# Side-chain changes in a minibinder against glutathione-specific gamma-glutamylcyclotransferase

The site on this alphaproteobacterial glutathione-specific gamma-glutamylcyclotransferase posed a problem of mixed chemistry. Flexible methionines and leucines on a helical stretch lay close to amides, charged side chains and a loop. A binder had to cover the nonpolar surface while accommodating polar groups that would otherwise be satisfied by water.

Target sequence: MPVFIPPQPRQGLARSTPCGFMPRGIYTSQHETTLPVLDRNMLAMGMGMLLARQDDPAIWLSSEAERAASLNAFLKYRPAGDIWVFGYGSLIWNPAIKTMDQCVARLSGWHRSFCLSMTAGRGTAAQPGLALGLDHGGDCLGIAYRIARQDVQSELSILWSREMLLGGYIPKWVEITDQDGHPVANAMTFVIDPSHRNYAGDLSTPAIIRRLATAAGSWGSAADYLFRTLTALRERQIHDAHLEKIGALVTSSLLCAGQV

Starting minibinder, 83 residues: RTPEEKRAARHRLIMIEEARVFLEELMAWAAREGSAPELQRQAEELYEEVARVEREAEDDVDSDLLMRLIRRSIRLGKRVLAE

Co-folded model of the target and the binder:
């Protein structure tokens, strides 16, 4: 259960609340639910692009032509048949694509991290947020989604309209396994580009917490992104100790800030 | 104009094109899905306004006008896609 939900009448956990109180309304869904939910149709229409322009009008965005060229180049190396997509962040709770199957999968050599700075979507130019990426090293448990071979072009185009819009990711073919280490597929995913201007892999933990607790953009708050991801991971029995620690620290920060 | 101002102007020209392309797709969606006639009319009218602004732009678009058109496009898109 997300920590975000419980704090109505009593703190059941006096453990990690640095301010020592919980004001009413700190978690009102009204503020967070007034932002658009980017569903499949909105992504297909390119609404994410217009929303990003509200947050940072000067931001560089990939063009539709650049995204199409990127996707076509990437698909030249696709495996035969159906395509698996490995999700490690918002794709787990908002895949927005048609899939035939899914499973918990492991990716070796990459770990989930808040390593992408966001000046739009989950932040603004004035108050940048963060998004998850796969950074080098370690391993990652996530959800692999199977896309029927006849749907690959259209469904990956939807993913590109979200994941490749702001830059900072590299699409990559990777080998994924089940939790026991047995091969599942040669899948695709989005890994971080550490040379991108928005790479944020060197942020300190306090800086990460501050951004996640305060940033919001037209796609929603950075905190909402974090807590939806944590909830989705927990529902799939995926434990990410680092993300759990970040979740606890962001919750504490929000409780202290809510005293306005 | 400074090089910084020229880059900003080019970005605004890209942004008005982005709005026009979005509205073109939105009109097609609204017609295909049978959206309320008023929503279809509003999409067509906003498309024509954005397209006109794009055609009449020389080397820049007024920033306030552009942001108003983008905001209107987003609001209309939400209404059409929610229906």
């Amino acid at each position: 259960m997300p920590v975000f939900i419980p704090p109505q009448p009593r703190q059941g956990l006096a453990r990690s609340t640095p301010c020592g109180f919980m004001p009413r309304g700190i978690y009102t869904s009204q503020h967070e639910t007034t932002l658009p939910v980017l569903d499949r149709n909105m992504l297909a229409m390119g609404m994410g692009m217009l929303l990003a322009r509200q947050d940072d009008p000067a931001i560089w965005l990939s063009s539709e032509a650049e995204r199409a060229a990127s996707l076509n180049a990437f698909l030249k190396y696709r495996p035969a048949g159906d395509i698996w997509v490995f999700g490690y962040g918002s794709l787990i709770w908002n895949p927005a694509i048609k899939t035939m199957d899914q499973c918990v999968a492991r990716l070796s050599g990459w770990h989930r991290s808040f390593c992408l700075s966001m000046t739009a979507g989950r932040g603004t130019a004035a108050q940048p947020g963060l998004a998850l990426g796969l950074d080098h090293g370690g391993d990652c448990l996530g959800i692999a989604y199977r896309i029927a071979r006849q749907d690959v072009q259209s469904e990956l185009s939807i993913l590109w309209s979200r994941e490749m819009l702001l830059g900072g990711y590299i699409p990559k073919w990777v080998e994924i396994t089940d939790q026991d280490g047995h091969p599942v597929a040669n899948a695709m995913t989005f890994v971080i580009d550490p040379s991108h201007r928005n790479y944020a892999g060197d942020l300190s933990t306090p800086a990460i917490i501050r951004r996640l607790a305060t940033a919001a953009g037209s796609w929603g708050s950075a905190a909402d992104y974090l807590f939806r991801t944590l909830t989705a991971l927990r529902e799939r029995q995926i434990h990410d100790a680092h993300l759990e620690k970040i979740g606890a620290l962001v919750t504490s920060s929000l409780l202290c800030a809510g005293q306005v | 104009r400074t090089p910084e101002e020229k880059r900003a102007a080019r970005h605004r020209l890209i942004m008005i094109e982005e709005a026009r392309v979005f509205l073109e797709e939105l009109m097609a969606w609204a017609a295909r899905e049978g959206s309320a006639p008023e929503l279809q009319r509003q999409a067509e009218e906003l498309y024509e306004e954005v397209a006109r602004v794009e055609r009449e732009a020389e080397d820049d678009v007024d920033s306030d006008l552009l942001m108003r058109l983008i905001r209107r496009s987003i609001r209309l898109g939400k209404r059409v896609l929610a229906e």

All structures and binding effects described here, however plausible, were computed rather than measured.

At the start, binder helix 1 presented Met15, Glu18, Phe22 and Trp29 to the target, and helix 3 presented Ile74, Lys78 and Leu81. A script chose the changes. Each mutant was made from, and compared with, the best binder so far, called the working design.

## Glu18Asp and Leu81Pro

The mutant combining Glu18Asp and Leu81Pro was a poorer predicted binder and was set aside. The shorter acid kept its salt bridge to target Arg53. Leu81 had rested against target Asn41, Met42 and Met45, whereas proline only grazed Asp39 and Asn41. Lost packing and proline's tendency to disrupt helices were plausible causes, although neither change was tested alone.

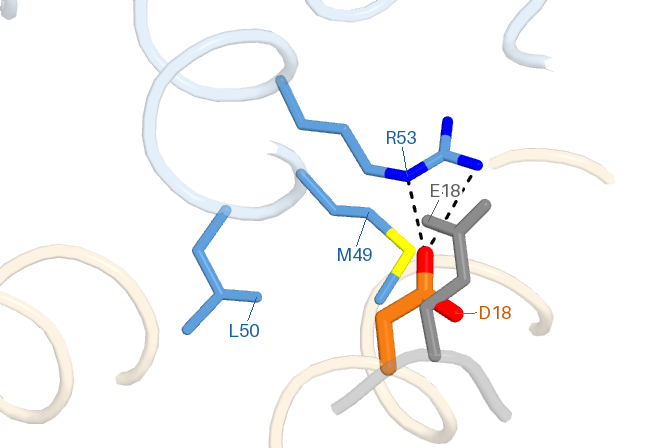
Glu18Asp, with the old side chain in gray, the new one in orange, and target Met49, Leu50 and Arg53 in blue. Only one of the repeated predictions is pictured each time, with dashes for its possible hydrogen bonds; only those that persist from model to model count as bonds in the text.

## Glu25Lys

Glu25Lys, in helix 1, was computed to be favorable and entered the working design. Glutamate had scarcely reached target Met45. Lysine lay against that methionine and formed a salt bridge with target Glu64, suggesting that a long, positive side chain suited this neighborhood better than another acid.

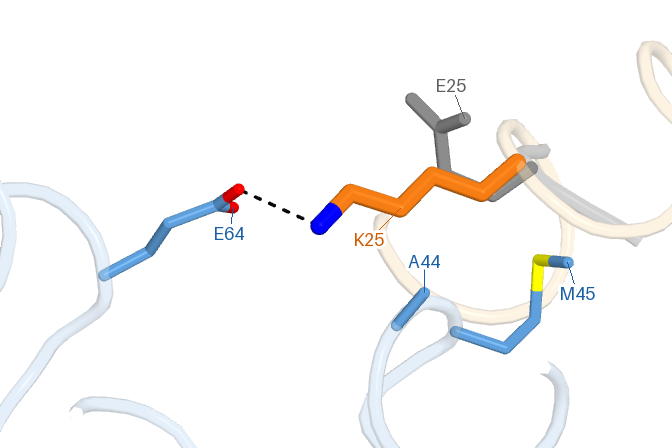
Glu25Lys beside target Ala44, Met45 and Glu64.

## Met15Asp

With Met15Asp, predicted affinity was higher, and the change was kept. Methionine had contacted target Arg53 and Pro57; aspartate took over the salt bridge to Arg53 from binder Glu18. Glu18 now met target Ser63 and hydrogen-bonded to the Glu64 backbone, while binder Lys25 bonded to the backbone of target Ala44. The benefit may have come from this whole polar rearrangement.

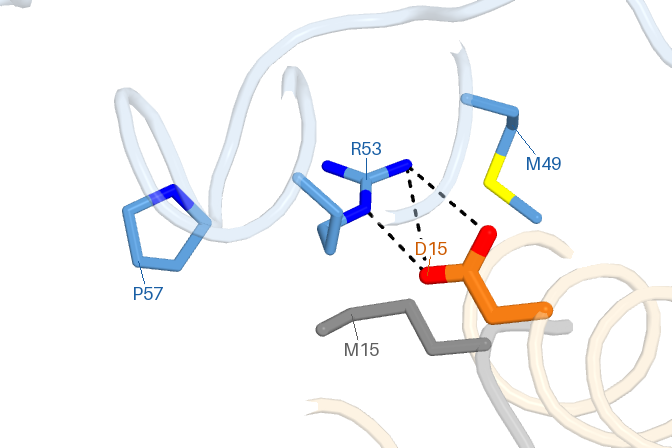
Met15Asp with target Met49, Arg53 and Pro57.

## His11Gln and Leu26Ser

The helix 1 pair His11Gln and Leu26Ser outperformed the working design in silico, and both were carried forward. Gln11 exchanged histidine's contact with target Trp60 for a hydrogen bond to the Leu61 backbone, and binder Arg7 settled against Trp60 instead. Ser26 gave up most of leucine's contact with target Met45. The new loop contacts offered an explanation, but the two contributions could not be separated.

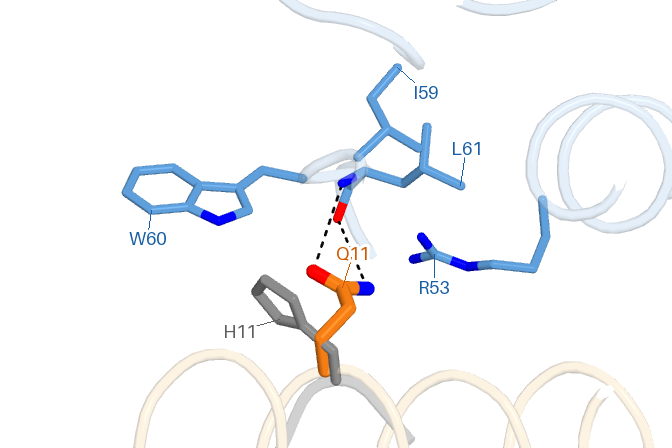
His11Gln near target Arg53, Ile59, Trp60 and Leu61.

## Ile74Arg

Ile74Arg lowered predicted affinity and was not retained. Arginine preserved isoleucine's contacts with target Leu50, Leu51 and Gln54 and added a hydrogen bond to Gln54. However, binder Glu18 lost target Met49, and binder Lys78 lost target Met47. The new bond apparently did not repay the disturbance of fitting a long, charged residue beside two leucines.

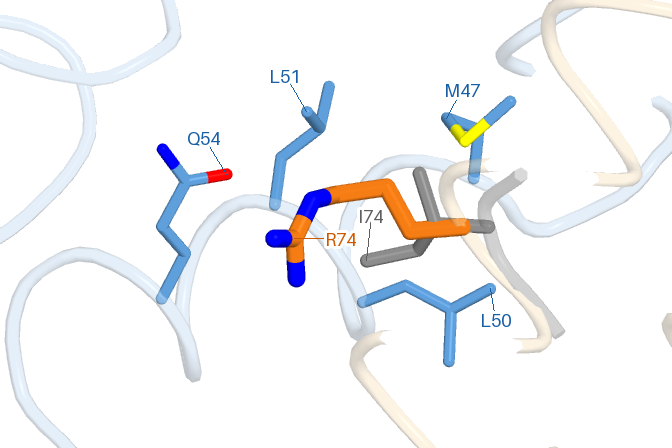
Ile74Arg among target Met47, Leu50, Leu51 and Gln54.

## Met67Tyr and Arg71Leu

Together, Met67Tyr and Arg71Leu in helix 3 gave a much poorer predicted binder and were discarded. Methionine had lain along target Arg53 and Gln54, which tyrosine only brushed. Leu71 still met target Gln54, as arginine had. Either the rigid ring's looser fit or the loss of arginine's polar end could have been responsible.

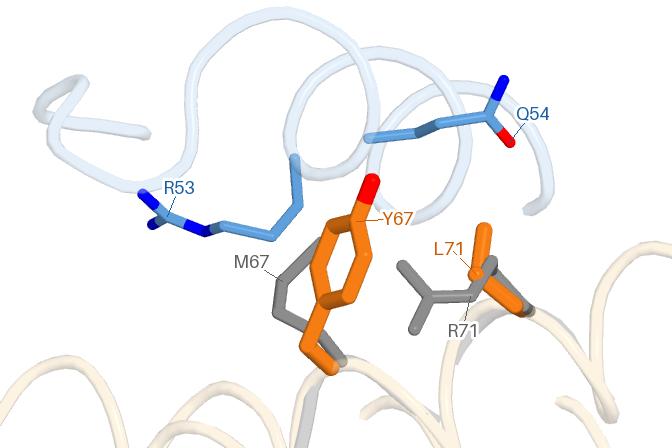
Met67Tyr and Arg71Leu opposite target Arg53 and Gln54.

## Arg71Tyr and Leu81Phe

Arg71Tyr with Leu81Phe was computed to be strongly unfavorable, and neither was kept. Tyr71 largely lost contact with target Gln54. Phe81 retained target Met42 and Met45 but traded Asn41 for Met47, and binder Lys25 lost its backbone hydrogen bond. The rings may have shifted how the helices sat, though neither could be blamed individually.

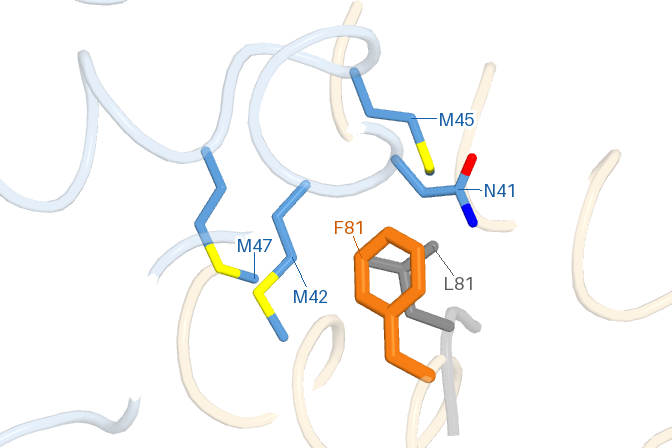
Leu81Phe with target Asn41, Met42, Met45 and Met47.

## Lys25Asn

Lys25Asn left predicted affinity essentially unchanged, so lysine stayed. Asparagine lost the salt bridge to target Glu64, remained against Met45, and hydrogen-bonded to the backbone of Met45 in place of Ala44. The salt bridge thus seemed dispensable, and the earlier gain here may partly have reflected removal of the acid.

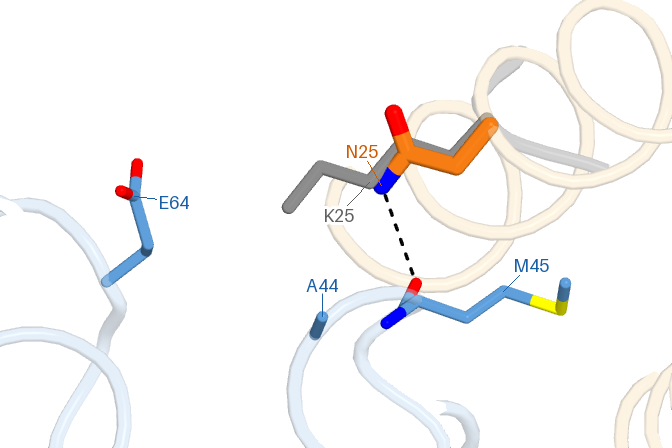
Lys25Asn beside target Ala44, Met45 and Glu64.

## Asp15Tyr

The Asp15Tyr mutant underperformed badly in silico and was dropped. Tyrosine contacted target Leu50 and Arg53 and hydrogen-bonded to the backbone at Leu50 and Gln54, but it gave up aspartate's salt bridge to Arg53 and contact with Met49. Charge pairing appeared to matter more here than extra bulk or neutral hydrogen bonds.

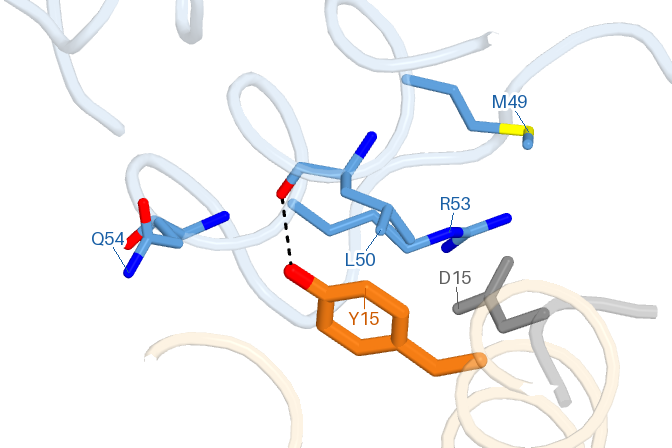
Asp15Tyr with target Met49, Leu50, Arg53 and Gln54.

## Ile70Phe

Ile70Phe, in helix 3, was computed to be roughly neutral and was not adopted. The ring kept isoleucine's contacts with target Leu50 and Arg53 and also reached Met49, while binder Arg7 lost target Trp60. There seemed to be room for a larger hydrophobic residue, but no net reward.

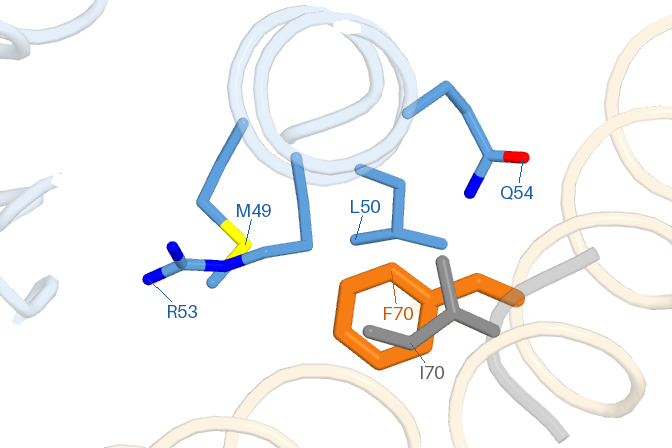
Ile70Phe near target Met49, Leu50, Arg53 and Gln54.

## Arg71Ser and Ile74Tyr

Predicted affinity was far lower with Arg71Ser and Ile74Tyr, and the working design stood. Serine hardly reached target Gln54. Tyr74 added target Met47 to isoleucine's partners, while binder Lys78 lost that methionine, and binder Glu18 and Phe22 lost target Met49 and Gly46, respectively. Crowding at position 74, lost support at 71, or both could have explained the decline.

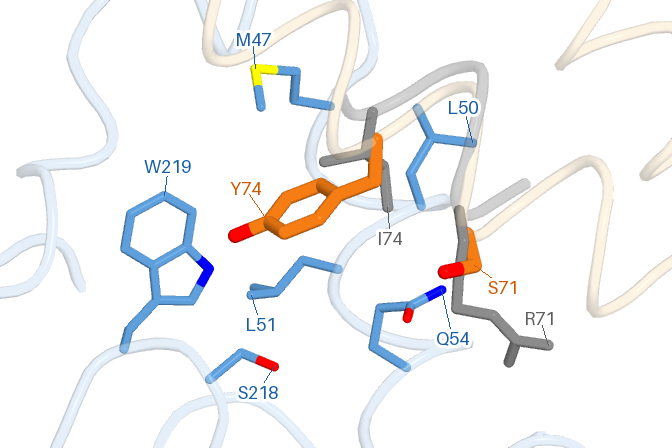
Ile74Tyr and Arg71Ser with target residues including Met47, Leu50, Leu51 and Gln54.

## Phe22Met and Ile74Gln

Phe22Met plus Ile74Gln made a far poorer predicted binder, which was rejected. Phe22 had covered target Met45, Gly46, Met47 and Leu50, and Ile74 had also met Leu50 from the other helix. The mutant could not be placed reliably on the target, so weakening of this shared hydrophobic patch remained a conjecture.

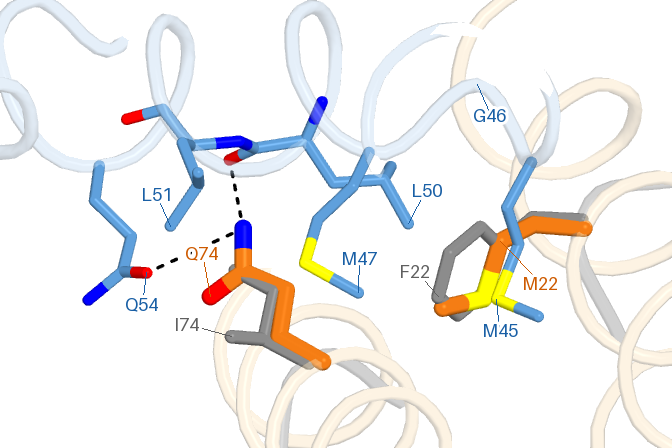
Ile74Gln and Phe22Met with target Met45, Gly46, Met47, Leu50, Leu51 and Gln54.

## Phe22Trp and Lys25Trp

The mutant carrying Phe22Trp and Lys25Trp underperformed by a wide margin in silico and was set aside. The binder adopted a different pose, in which Trp22 retained only target Leu50. Trp25 met target Met47, abandoning lysine's interactions with Ala44, Met45 and Glu64. The original arrangement probably could not accommodate the added bulk.

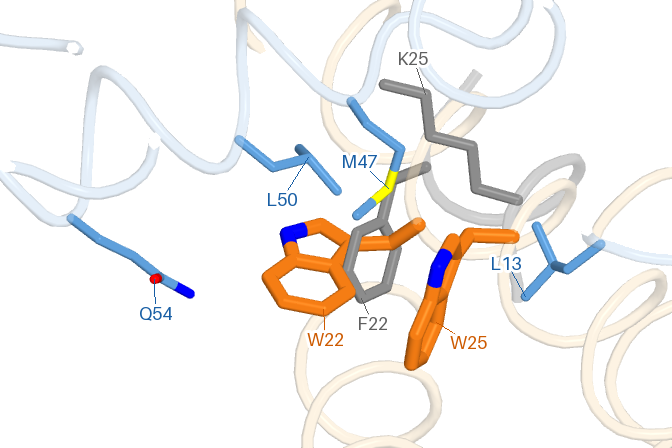
Lys25Trp and Phe22Trp, with the old binder laid onto the new pose, near target Leu13, Met47, Leu50 and Gln54.

## Phe22Val

Phe22Val performed about as well as the working design in silico, and phenylalanine was retained. Valine lost target Met47 but still contacted Met45, Gly46 and Leu50, and binder Ala19 now also reached Leu50. An aromatic ring therefore seemed unnecessary, perhaps because neighbors could close in around a smaller hydrophobic residue.

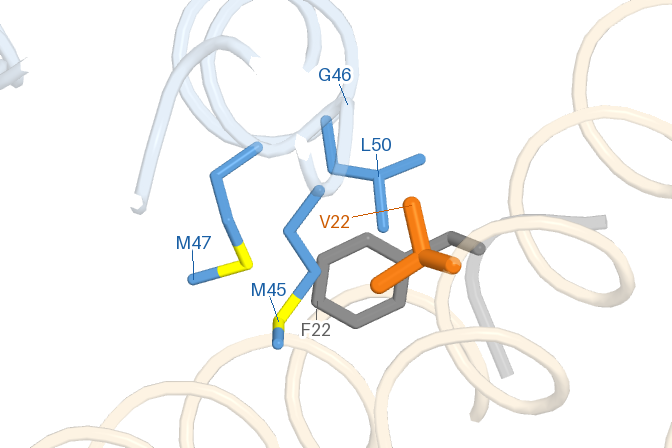
Phe22Val against target Met45, Gly46, Met47 and Leu50.

## Phe22Trp

Phe22Trp alone was computed to be highly unfavorable and was discarded. Phenylalanine's fit over target Met45, Gly46, Met47 and Leu50 gave way to a model too uncertain for contacts to be read. Given the tolerance for valine, a size limit seemed likely, and this change could have sufficed to spoil the double tryptophan mutant.

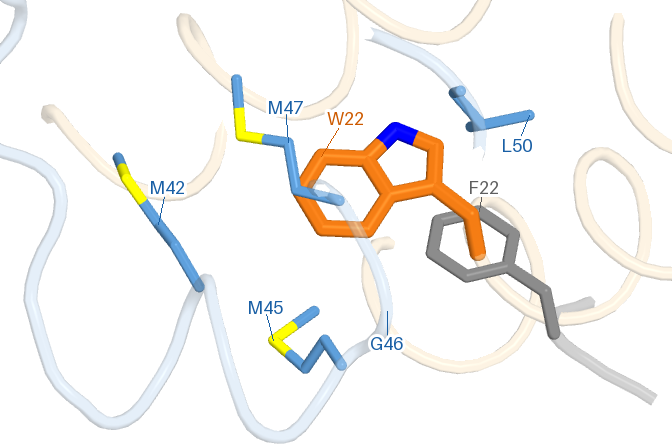
Phe22Trp with target Met42, Met45, Gly46, Met47 and Leu50.

## Gly77Asn

Gly77Asn, in helix 3, sharply lowered predicted affinity, so glycine remained. Asparagine lay against target Met47, which glycine had only skimmed, but binder Glu18, Lys78 and Leu81 lost target Met49, Met47 and Asn41, respectively. The added polar side chain may have acted as a wedge between closely fitted surfaces.

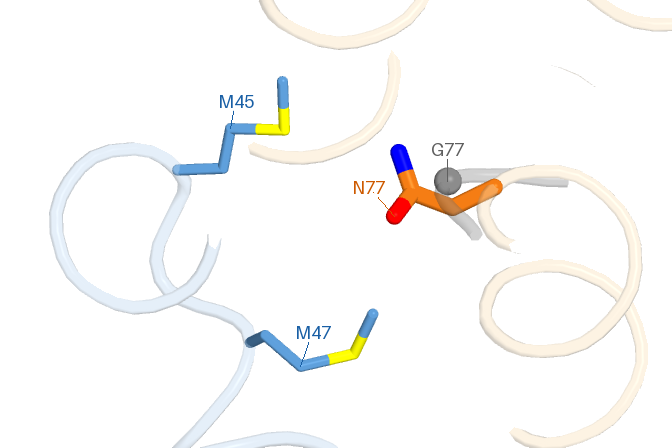
Gly77Asn beside target Met45 and Met47.

## Gln11Arg and Asp15His

Gln11Arg with Asp15His produced a much poorer predicted binder and was not kept. Arg11 touched target Ala58 instead of bonding to the Leu61 backbone. His15 replaced the salt bridge to target Arg53 with a hydrogen bond, and binder Glu18 returned to Arg53, leaving target Ser63 and Glu64. Together, the changes appeared to undo the polar network gained earlier.

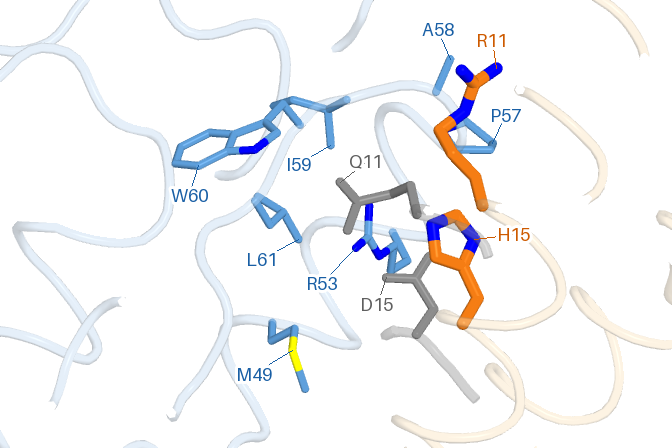
Asp15His and Gln11Arg with target residues including Arg53, Pro57, Ala58, Trp60 and Leu61.

## The resulting design

The best design carried His11Gln, Met15Asp, Glu25Lys and Leu26Ser, all in helix 1. Its predicted affinity was far higher than that of the starting design, and its interface was modelled with confidence.

Final sequence: RTPEEKRAARQRLIDIEEARVFLEKSMAWAAREGSAPELQRQAEELYEEVARVEREAEDDVDSDLLMRLIRRSIRLGKRVLAE

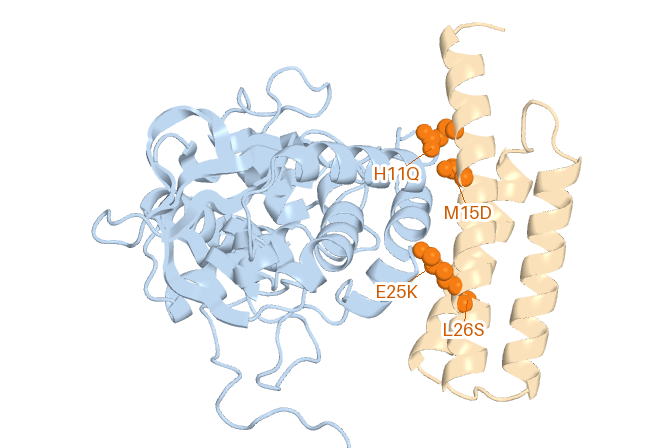
The whole final complex, with the target in pale blue, the binder in pale orange, and side chains differing from the start as orange spheres.

## What the target wanted from a binder

The predictions favored a compact hydrophobic center, with binder Phe22, Ile74 and Leu81 covering the target's methionines and leucines. Position 22 accepted phenylalanine or valine, nearby position 70 accepted isoleucine or phenylalanine, and position 77 did better as glycine.

Around that center, they favored an acid at binder position 15 facing target Arg53, and lysine or asparagine at 25, able to rest on target Met45 and bond to the nearby backbone. Binder Gln11, which reached the target loop, was favored in combination with Ser26. Binder Met67 and Arg71 seemed worth keeping against target Gln54, although that evidence came only from paired changes.

The predictions disfavored tryptophan at binder position 22, arginine at 74, asparagine at 77 and loss of the acid at 15, as well as the pairs that replaced Ile74 or Leu81. A new local contact was generally a poor trade when it cost the hydrophobic fit or the pairing of binder Asp15 with target Arg53.